Mutating a nanobody against a Mesorhizobium lumazine-binding protein

The target was a lumazine-binding protein from an unclassified Mesorhizobium, possibly just one domain of it.

Target sequence: MRAAFHPRASIIGNFQGAVEWLSVDAYVGEVMGAGLPPNTSPNWTVASLDITGDAATVKVEDEFGTTRFTDYLSLLKIAGEWKIVIKLYHLHH

Starting nanobody: QVQLVETGGGLVQPGGSLRLSCTASGFISRSSGMTWYRQAPGKQRELVAVIIPRYDYTNYTDSVRGRFTISRDNTKNMVYLQMNSLKPEDTAVYYCNVGYYDSWGQGTQVTVSS

The predicted pose of the binder on its target:
Amino acid sequence: MRAAFHPRASIIGNFQGAVEWLSVDAYVGEVMGAGLPPNTSPNWTVASLDITGDAATVKVEDEFGTTRFTDYLSLLKIAGEWKIVIKLYHLHH
Amino acid sequence: QVQLVETGGGLVQPGGSLRLSCTASGFISRSSGMTWYRQAPGKQRELVAVIIPRYDYTNYTDSVRGRFTISRDNTKNMVYLQMNSLKPEDTAVYYCNVGYYDSWGQGTQVTVSS
Repeated sequence: MRAAFHPRASIIGNFQGAVEWLSVDAYVGEVMGAGLPPNTSPNWTVASLDITGDAATVKVEDEFGTTRFTDYLSLLKIAGEWKIVIKLYHLHH
Repeated sequence: QVQLVETGGGLVQPGGSLRLSCTASGFISRSSGMTWYRQAPGKQRELVAVIIPRYDYTNYTDSVRGRFTISRDNTKNMVYLQMNSLKPEDTAVYYCNVGYYDSWGQGTQVTVSS
């Protein structure tokens, strides 16, 4: 998970009435740090993808149990690898 | 950097109840995962309960399942561990932590003794 993010990426969204603006360290360490059980992961699908040169946007739908997110990812290709620089998410009710 | 303070420990008889609180001294996000651990004298620190708000997920170690409940009050920036039907083997210092950090507070002592 951490490897997919640029070290200075931001994870931004409204979580249950509060806007959060997290660093990668906070997101990986605090939000996802306890982790889901082994062999468990959210289901996800790519809803749209738009690439121009070394820049891209991706819309992802993910879910776990009854919890669903829509993620808007902004990516930059750096040294031959695509890195997420922004994750803007929406938590569905 | 967030600092966490555990409160609510004490001396209780077997079968009794206690409610532990974990209070953050700084800002933590509403989506942050929180974990309770405990350490009895001479034993390794063990996971007790976990809450992952992002996925509305909780889990417990087997020895406390059905007796302990982890919950979070985002409006007060607090996490709780409700401990019911306490047993002598629950005697330990209890610690809370955010996510997967290797930084521990002083904890709160729980002693279950007749």

The site centred on the target's helix from Asp25 to Met32 and the following loop, flanked by strands bearing Phe15, Glu20, Phe64 and Phe69. Numbering is sequential along each chain, not by an antibody scheme. All structures and outcomes here were computed, and none was measured. Each mutant was built from the running best and compared with it, and mutations always refer to the nanobody.

1. G33F/Y55L. Gly33 in CDR1 shared a backbone hydrogen bond with the target's Glu30, and Tyr55 in CDR2 lay against target Met32, Leu36, Pro42, Phe64 and Phe69. Predicted affinity decreased. Phe33 kept the bond and pressed against the helix end, Leu55 retained only Met32 and Phe64, and the nanobody shifted, perhaps to accommodate the new ring.

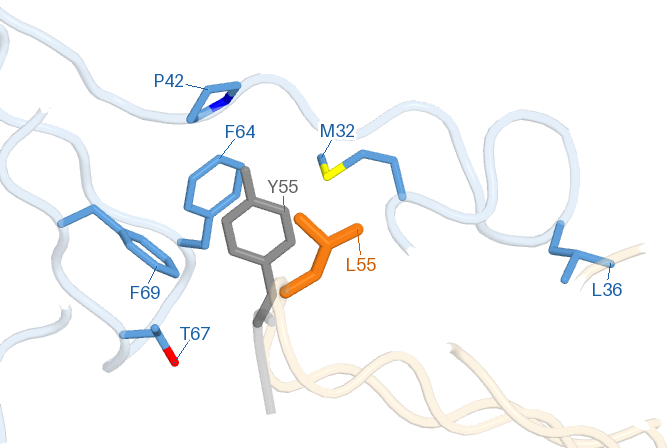
Y55L beside target Met32, Phe64 and Phe69, with the old side chain gray, the new one orange and target residues blue. Throughout, dashed lines are the polar contacts of just the one model drawn; a bond that most other predictions lack is treated as absent in the text.

2. S31R/Y55D. Ser31 in CDR1 touched target Phe15 and Val31 and hydrogen-bonded to Glu20, while Tyr55 occupied the hydrophobic patch around Met32. The mutant was predicted to bind far more weakly and could not be placed reliably. Both mutations put charge against nonpolar surface, so either could have been responsible.

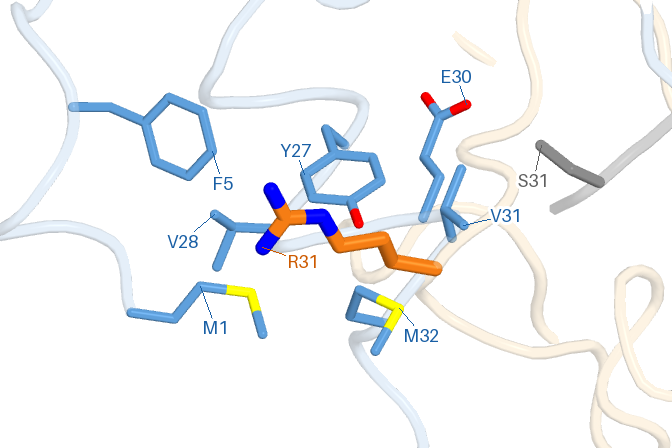
S31R, overlaid on the earlier pose, with target Tyr27, Glu30, Val31 and Met32.

3. S31E/G33A. These replaced the serine bonded to target Glu20 and the glycine bonded to target Glu30. The pair was predicted to impair binding severely, leaving no dependable pose. Glu31 may have been crowded, or repelled by those acids.

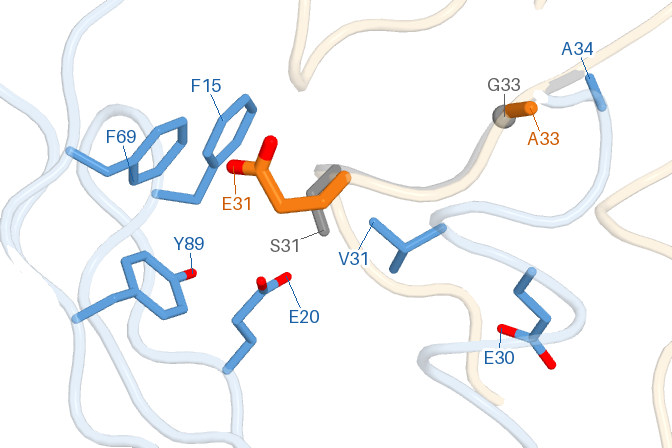
S31E and G33A, overlaid on the earlier pose, with target Phe15, Glu20 and Glu30.

4. S32T/Y57F. Ser32 in CDR1 hydrogen-bonded to target Glu30, and Tyr57 in CDR2 rested on target Leu36, Pro37 and Phe64. Predicted affinity was essentially unchanged, and the starting design stayed the running best. Thr32 touched Glu30 without the bond and Phe57 kept the tyrosine's partners, suggesting that neither hydroxyl was critical at this stage.

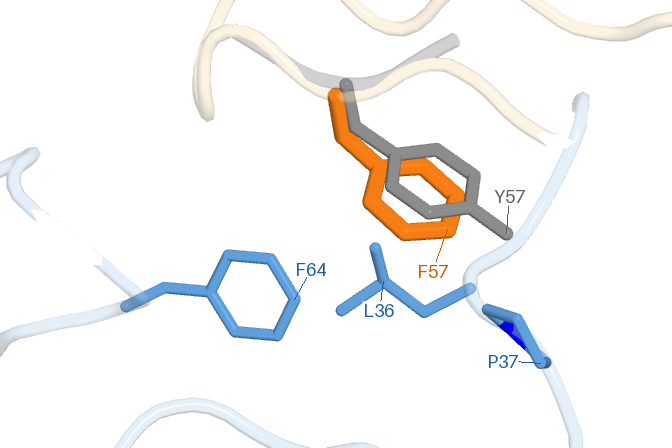
Y57F with target Leu36, Pro37 and Phe64.

5. P53Y/Y101V. Pro53 in CDR2 met target Phe15, and Tyr101 in CDR3 covered target Gly29 and Glu30. This mutant was predicted to bind worse. Tyr53 still reached Phe15, but Val101 made no lasting contact. Valine was probably too short, although losing the proline may also have loosened CDR2.

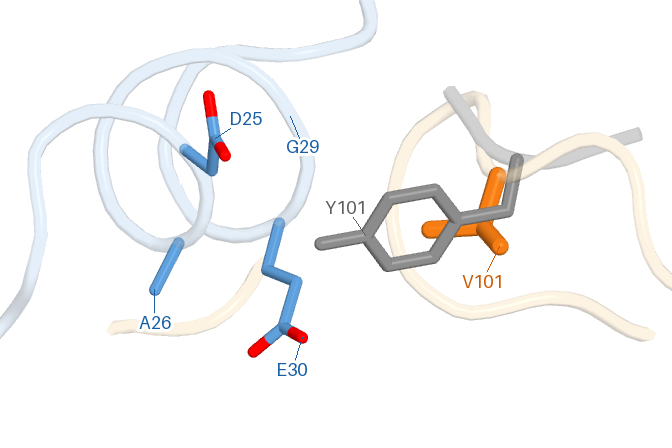
Y101V with target Ala26, Gly29 and Glu30.

6. R54K/Y55A. Arg54 in CDR2 lay along target Tyr27, Val31 and Phe69, near the like charge of Lys87, with Tyr55 in the adjoining hydrophobic patch. Predicted affinity decreased sharply, and the pose became uncertain. Lysine preserved the charge but not the flat guanidinium group, and alanine presumably left the patch unfilled.

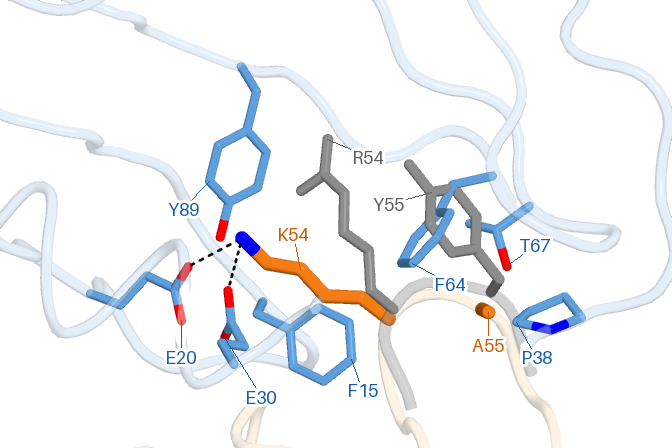
R54K and Y55A with target Phe15, Phe64 and Tyr89.

7. Y55N/Y101D. One tyrosine contacted target Met32 and the nearby phenylalanines, the other target Gly29 and Glu30. Binding was predicted to be much worse, with no convincing arrangement of the complex. Asparagine seemed poorly suited to a greasy surface, and aspartate would have brought negative charge toward Glu30.

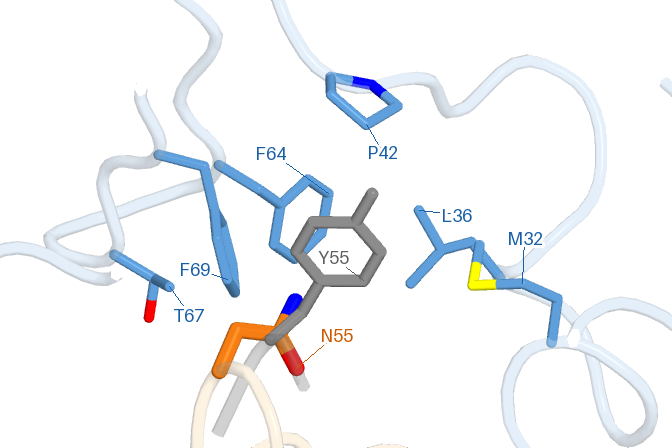
Y55N, overlaid on the earlier pose, with target Met32, Phe64 and Phe69.

8. G33S/I52L. Gly33 held target Glu30 through its backbone alone, and Ile52 in CDR2 touched target Ala34 and Gly35. Predicted affinity increased, and this became the running best. Ser33 added a side-chain hydrogen bond to the Glu30 backbone, Leu52 reached Met32 and Leu36, and Tyr55 gained a bond to target Asp62. Helix ends expose carbonyls that a small hydroxyl can satisfy, but leucine's better fit was an equally plausible explanation.

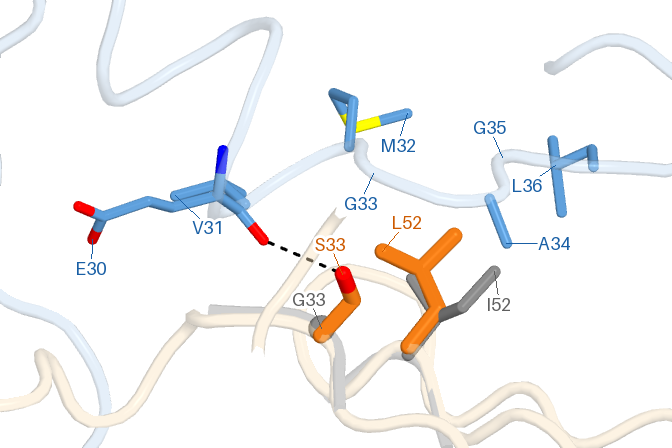
I52L and G33S with target Glu30, Met32 and Leu36.

9. S31G/R54Y. Ser31 bonded to target Glu20 through both side chain and backbone, and Arg54 now hydrogen-bonded to target Tyr27 while touching Val31 and Phe69. The mutant was predicted to bind much more weakly and lacked a trustworthy pose. Glycine removed the bonding hydroxyl, and a rigid tyrosine may not have followed arginine's path.

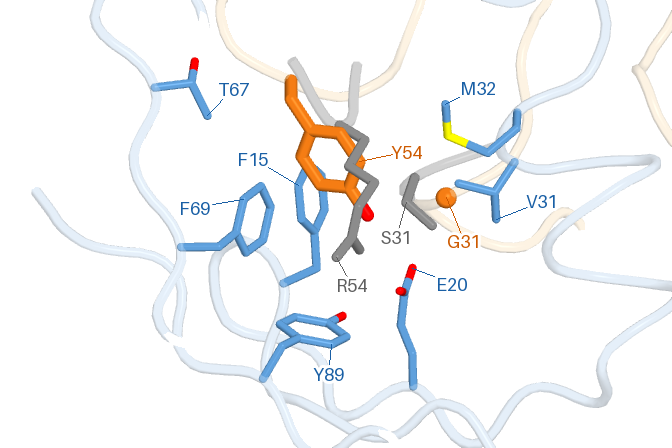
R54Y and S31G, overlaid on the earlier pose, with target Phe15, Glu20, Val31 and Phe69.

10. R54D/Y100F. Arg54 sat against target Tyr27, Val31 and Phe69 near Lys87, while Tyr100 in CDR3 touched target Gly33 and shared a backbone bond with Gly29. Predicted affinity decreased steeply, and no binding mode was well supported. Any attraction between Asp54 and Lys87 apparently failed to compensate, perhaps because aspartate was too short to cover the aromatic surface.

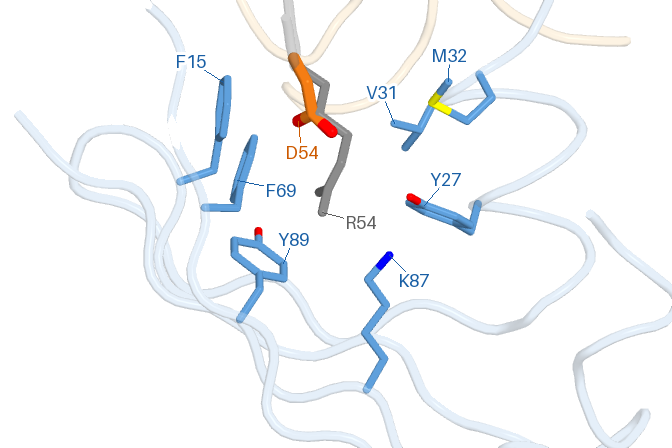
R54D, overlaid on the earlier pose, with target Tyr27, Phe69 and Lys87.

11. Y55M/Y57S. Tyr55 filled the hydrophobic patch and bonded to target Asp62 and Thr67, and Tyr57 leaned on target Leu36, Pro37 and Phe64. These mutations were predicted to impair binding. Met55 touched only target Pro38, Ser57 merely grazed Asn39, and Leu52 lost Met32 and Leu36. Much of CDR2 seemed to have let go of the patch.

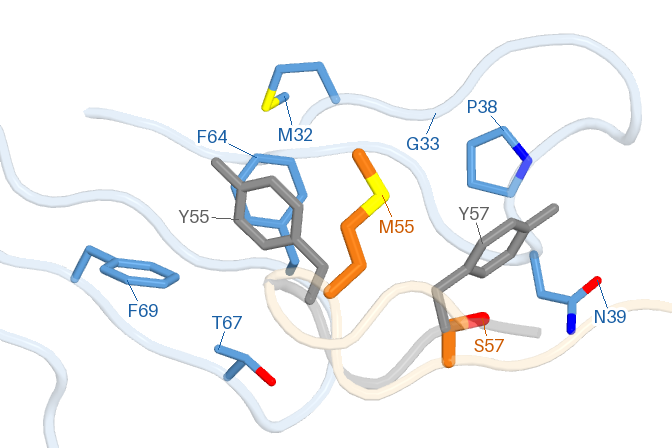
Y55M and Y57S with target Met32, Pro38, Asn39 and Phe64.

12. Y55L/Y100H. Tyr55 had its broad contact around target Met32 and Phe64, and Tyr100 met target Gly29 and Gly33. The mutant was predicted to bind more tightly and took over as the running best. Leu55 kept just Met32 and Phe64, His100 hydrogen-bonded to the target backbone at Ala34 and Gly35, and Ser33 gained a bond to target Gly33. Y55L had also appeared in mutant 1, so its effect may have depended on its neighbours, or the new backbone bonds may have outweighed a loss.

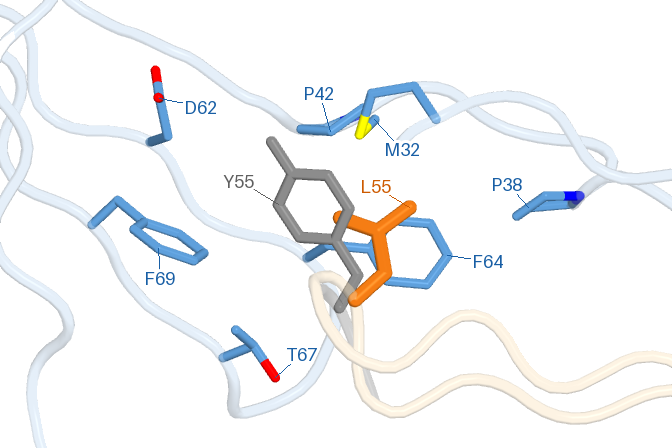
Y55L with target Met32, Asp62, Phe64 and Phe69.

13. S33G/L52I. These restored the original residues where Ser33 bonded to the target backbone at Glu30 and Gly33, and Leu52 touched target Met32 and Pro38. A large decrease in affinity was predicted. Gly33 kept only its main-chain bond, and Ile52 fell back to target Ala34. The pair from mutant 8 evidently still mattered, though their separate contributions remained unresolved.

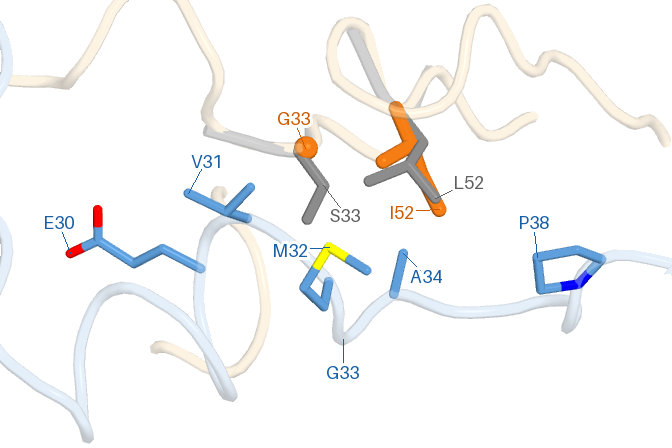
S33G and L52I with target Glu30, Met32, Gly33 and Ala34.

14. S33G/L55Y. Ser33 capped the end of the target helix, and Leu55 touched target Met32 and Phe64. This combination was predicted to bind worse. Tyr55 found only the same partners as leucine, while the serine's side-chain bonds vanished. With mutant 13, this pointed toward Ser33 being useful, without isolating it.

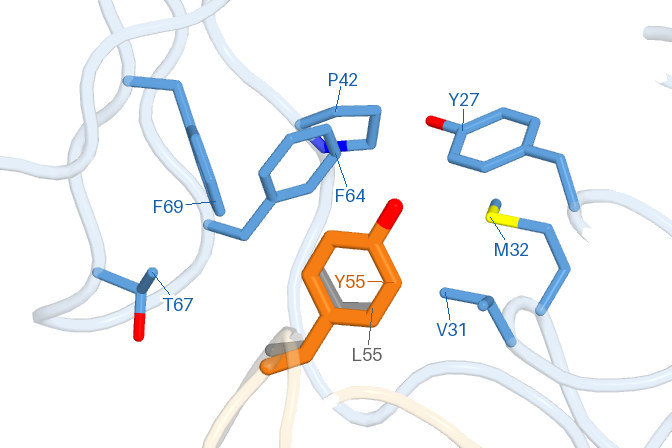
L55Y with target Met32, Phe64 and Phe69.

15. R54F/Y57V. Arg54 by now spanned target Phe15, Tyr27, Val31, Met32, Phe69 and Tyr89, and Tyr57 lay on target Pro37 and Pro38, bonding to the backbone of Leu36 and Pro37. Predicted binding was far weaker, with the nanobody's position unresolved. Hydrophobicity alone seemed insufficient, since phenylalanine lacked arginine's reach and valine lacked both ring and hydroxyl.

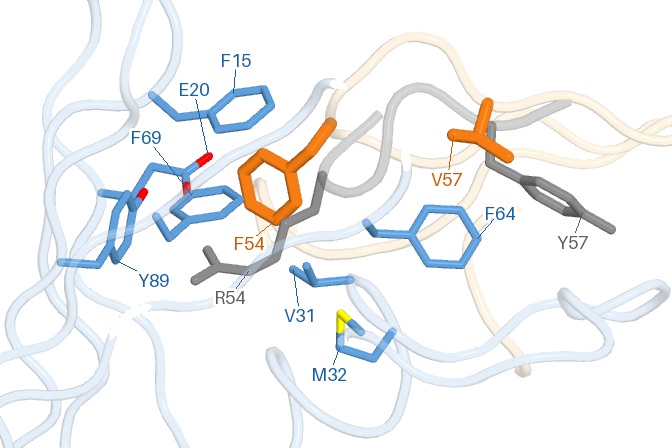
R54F and Y57V, overlaid on the earlier pose, with target Phe15, Met32, Phe64 and Phe69.

16. S33P/Y57R. Ser33 bonded to the target helix end, and Tyr57 covered target Pro37 and Pro38. The mutations were predicted to impair binding greatly, and the placement was unreliable. Proline has neither a backbone NH nor a hydroxyl to donate, and arginine may have suited the proline-rich loop less than a ring did.

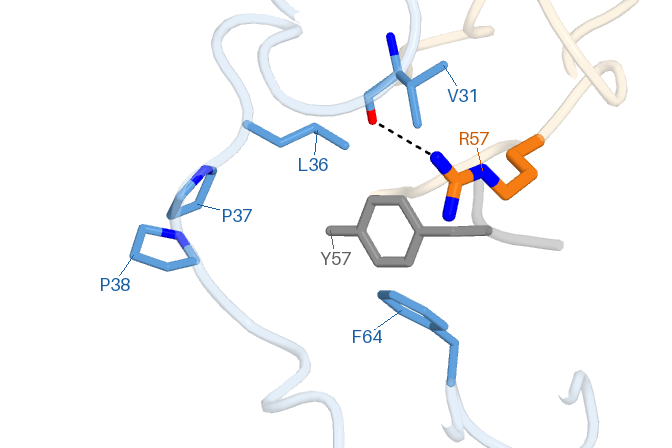
Y57R with target Leu36, Pro37, Pro38 and Phe64.

17. S29R/G99E. Ser29 in CDR1 hydrogen-bonded to target Glu20, whereas Gly99 in CDR3 only brushed target Gly29, Glu30 and Gly33. Predicted affinity increased, making this the running best. Arg29 lay against target Leu22 and formed a salt bridge with Glu30, Glu99 contacted Glu30 and Gly33, and Ser33 added a bond to the backbone of target Val31. The salt bridge offered a likely reason, but whether Glu99 helped beside another acid was unclear.

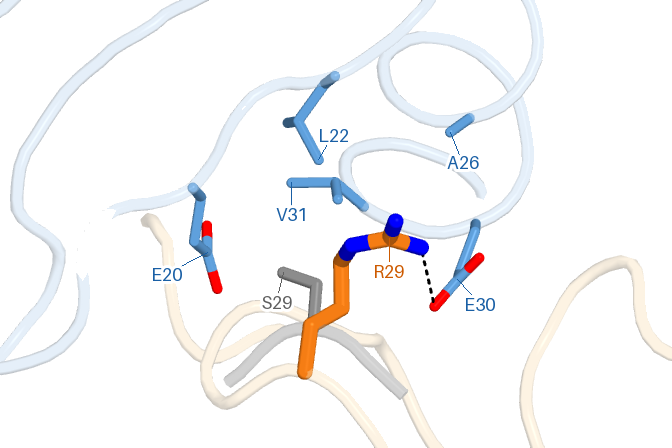
S29R with target Glu20, Leu22 and Glu30.

18. R30G/Y101A. Arg30 in CDR1 lay over target Phe15 and Ala18 and bonded to the Gln16 backbone, and Tyr101 touched target Glu30. The mutant was predicted to bind more weakly. Gly30 scarcely reached Phe15, and Ala101 had no persistent partner. Arg29 gained a salt bridge to target Glu20 as the CDR1 bonds rearranged, but this apparently did not replace the lost surface.

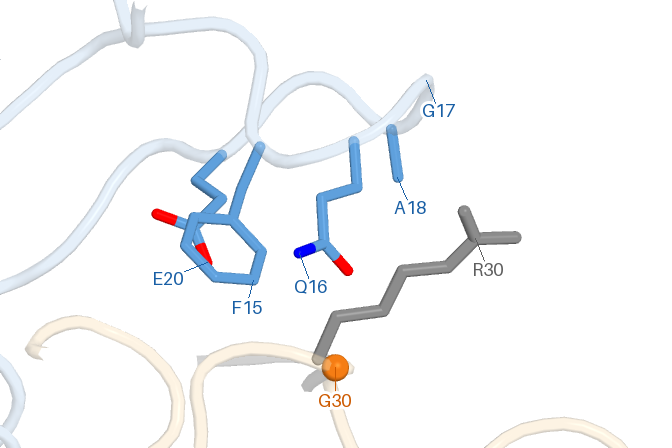
R30G with target Phe15, Gln16 and Ala18.

19. L52D/Y57H. Leu52 touched target Met32, and Tyr57 bonded to the target loop backbone while contacting Pro37, Pro38 and Phe64. Predicted affinity decreased greatly, and no credible pose emerged. Burying aspartate against methionine was probably costly, and histidine may have been too short to stand in for tyrosine.

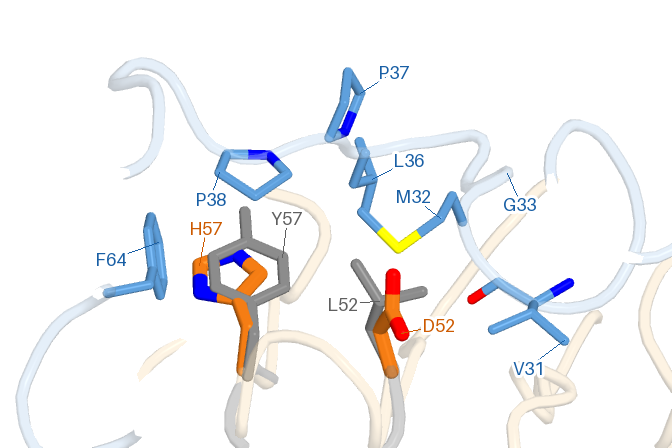
Y57H and L52D, overlaid on the earlier pose, with target Met32, Leu36, Pro37 and Phe64.

The overall best was mutant 17, carrying S29R/G33S/I52L/Y55L/G99E/Y100H. It was predicted to bind far better than the starting design, with a confidently modelled interface.

Final nanobody: QVQLVETGGGLVQPGGSLRLSCTASGFIRRSSSMTWYRQAPGKQRELVAVILPRLDYTNYTDSVRGRFTISRDNTKNMVYLQMNSLKPEDTAVYYCNVEHYDSWGQGTQVTVSS

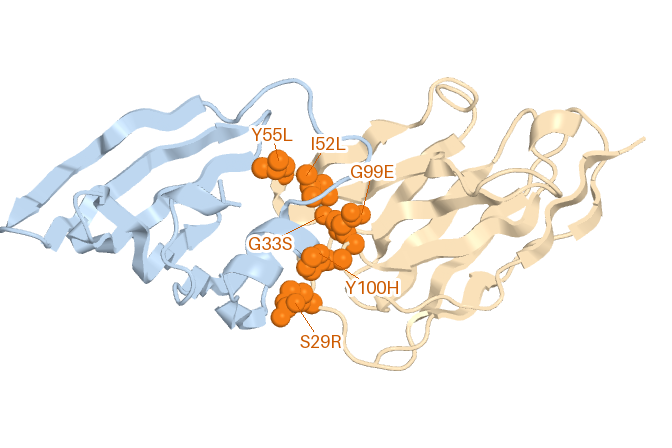
The whole final complex, with the target pale blue, the nanobody pale orange and side chains that differ from the start as orange spheres.

Because mutations came in pairs, preferences at single positions remained inferences. In CDR1, the predictions favored arginine at 29 for target Glu30, arginine at 30 over target Phe15, serine at 31 for target Glu20, and serine at 33 to cap the helix. In CDR2, they favored leucine at 52 against target Met32, the long arginine at 54 among the target's aromatics, leucine or tyrosine at 55 against Met32 and Phe64, and a six-membered aromatic ring at 57 on the proline-rich loop. In CDR3, Glu99, His100 and Tyr101 lay around target Glu30, although His100's bonds to the target loop did not persist.

The predictions disfavored every mutant that replaced Ser31 or Arg54, put an acid at 52, put a small or polar residue at 55, or shortened 101. Overall, they favored hydrogen-bond donors for the target's glutamates and helix end, alongside close nonpolar cover for the patch around Met32.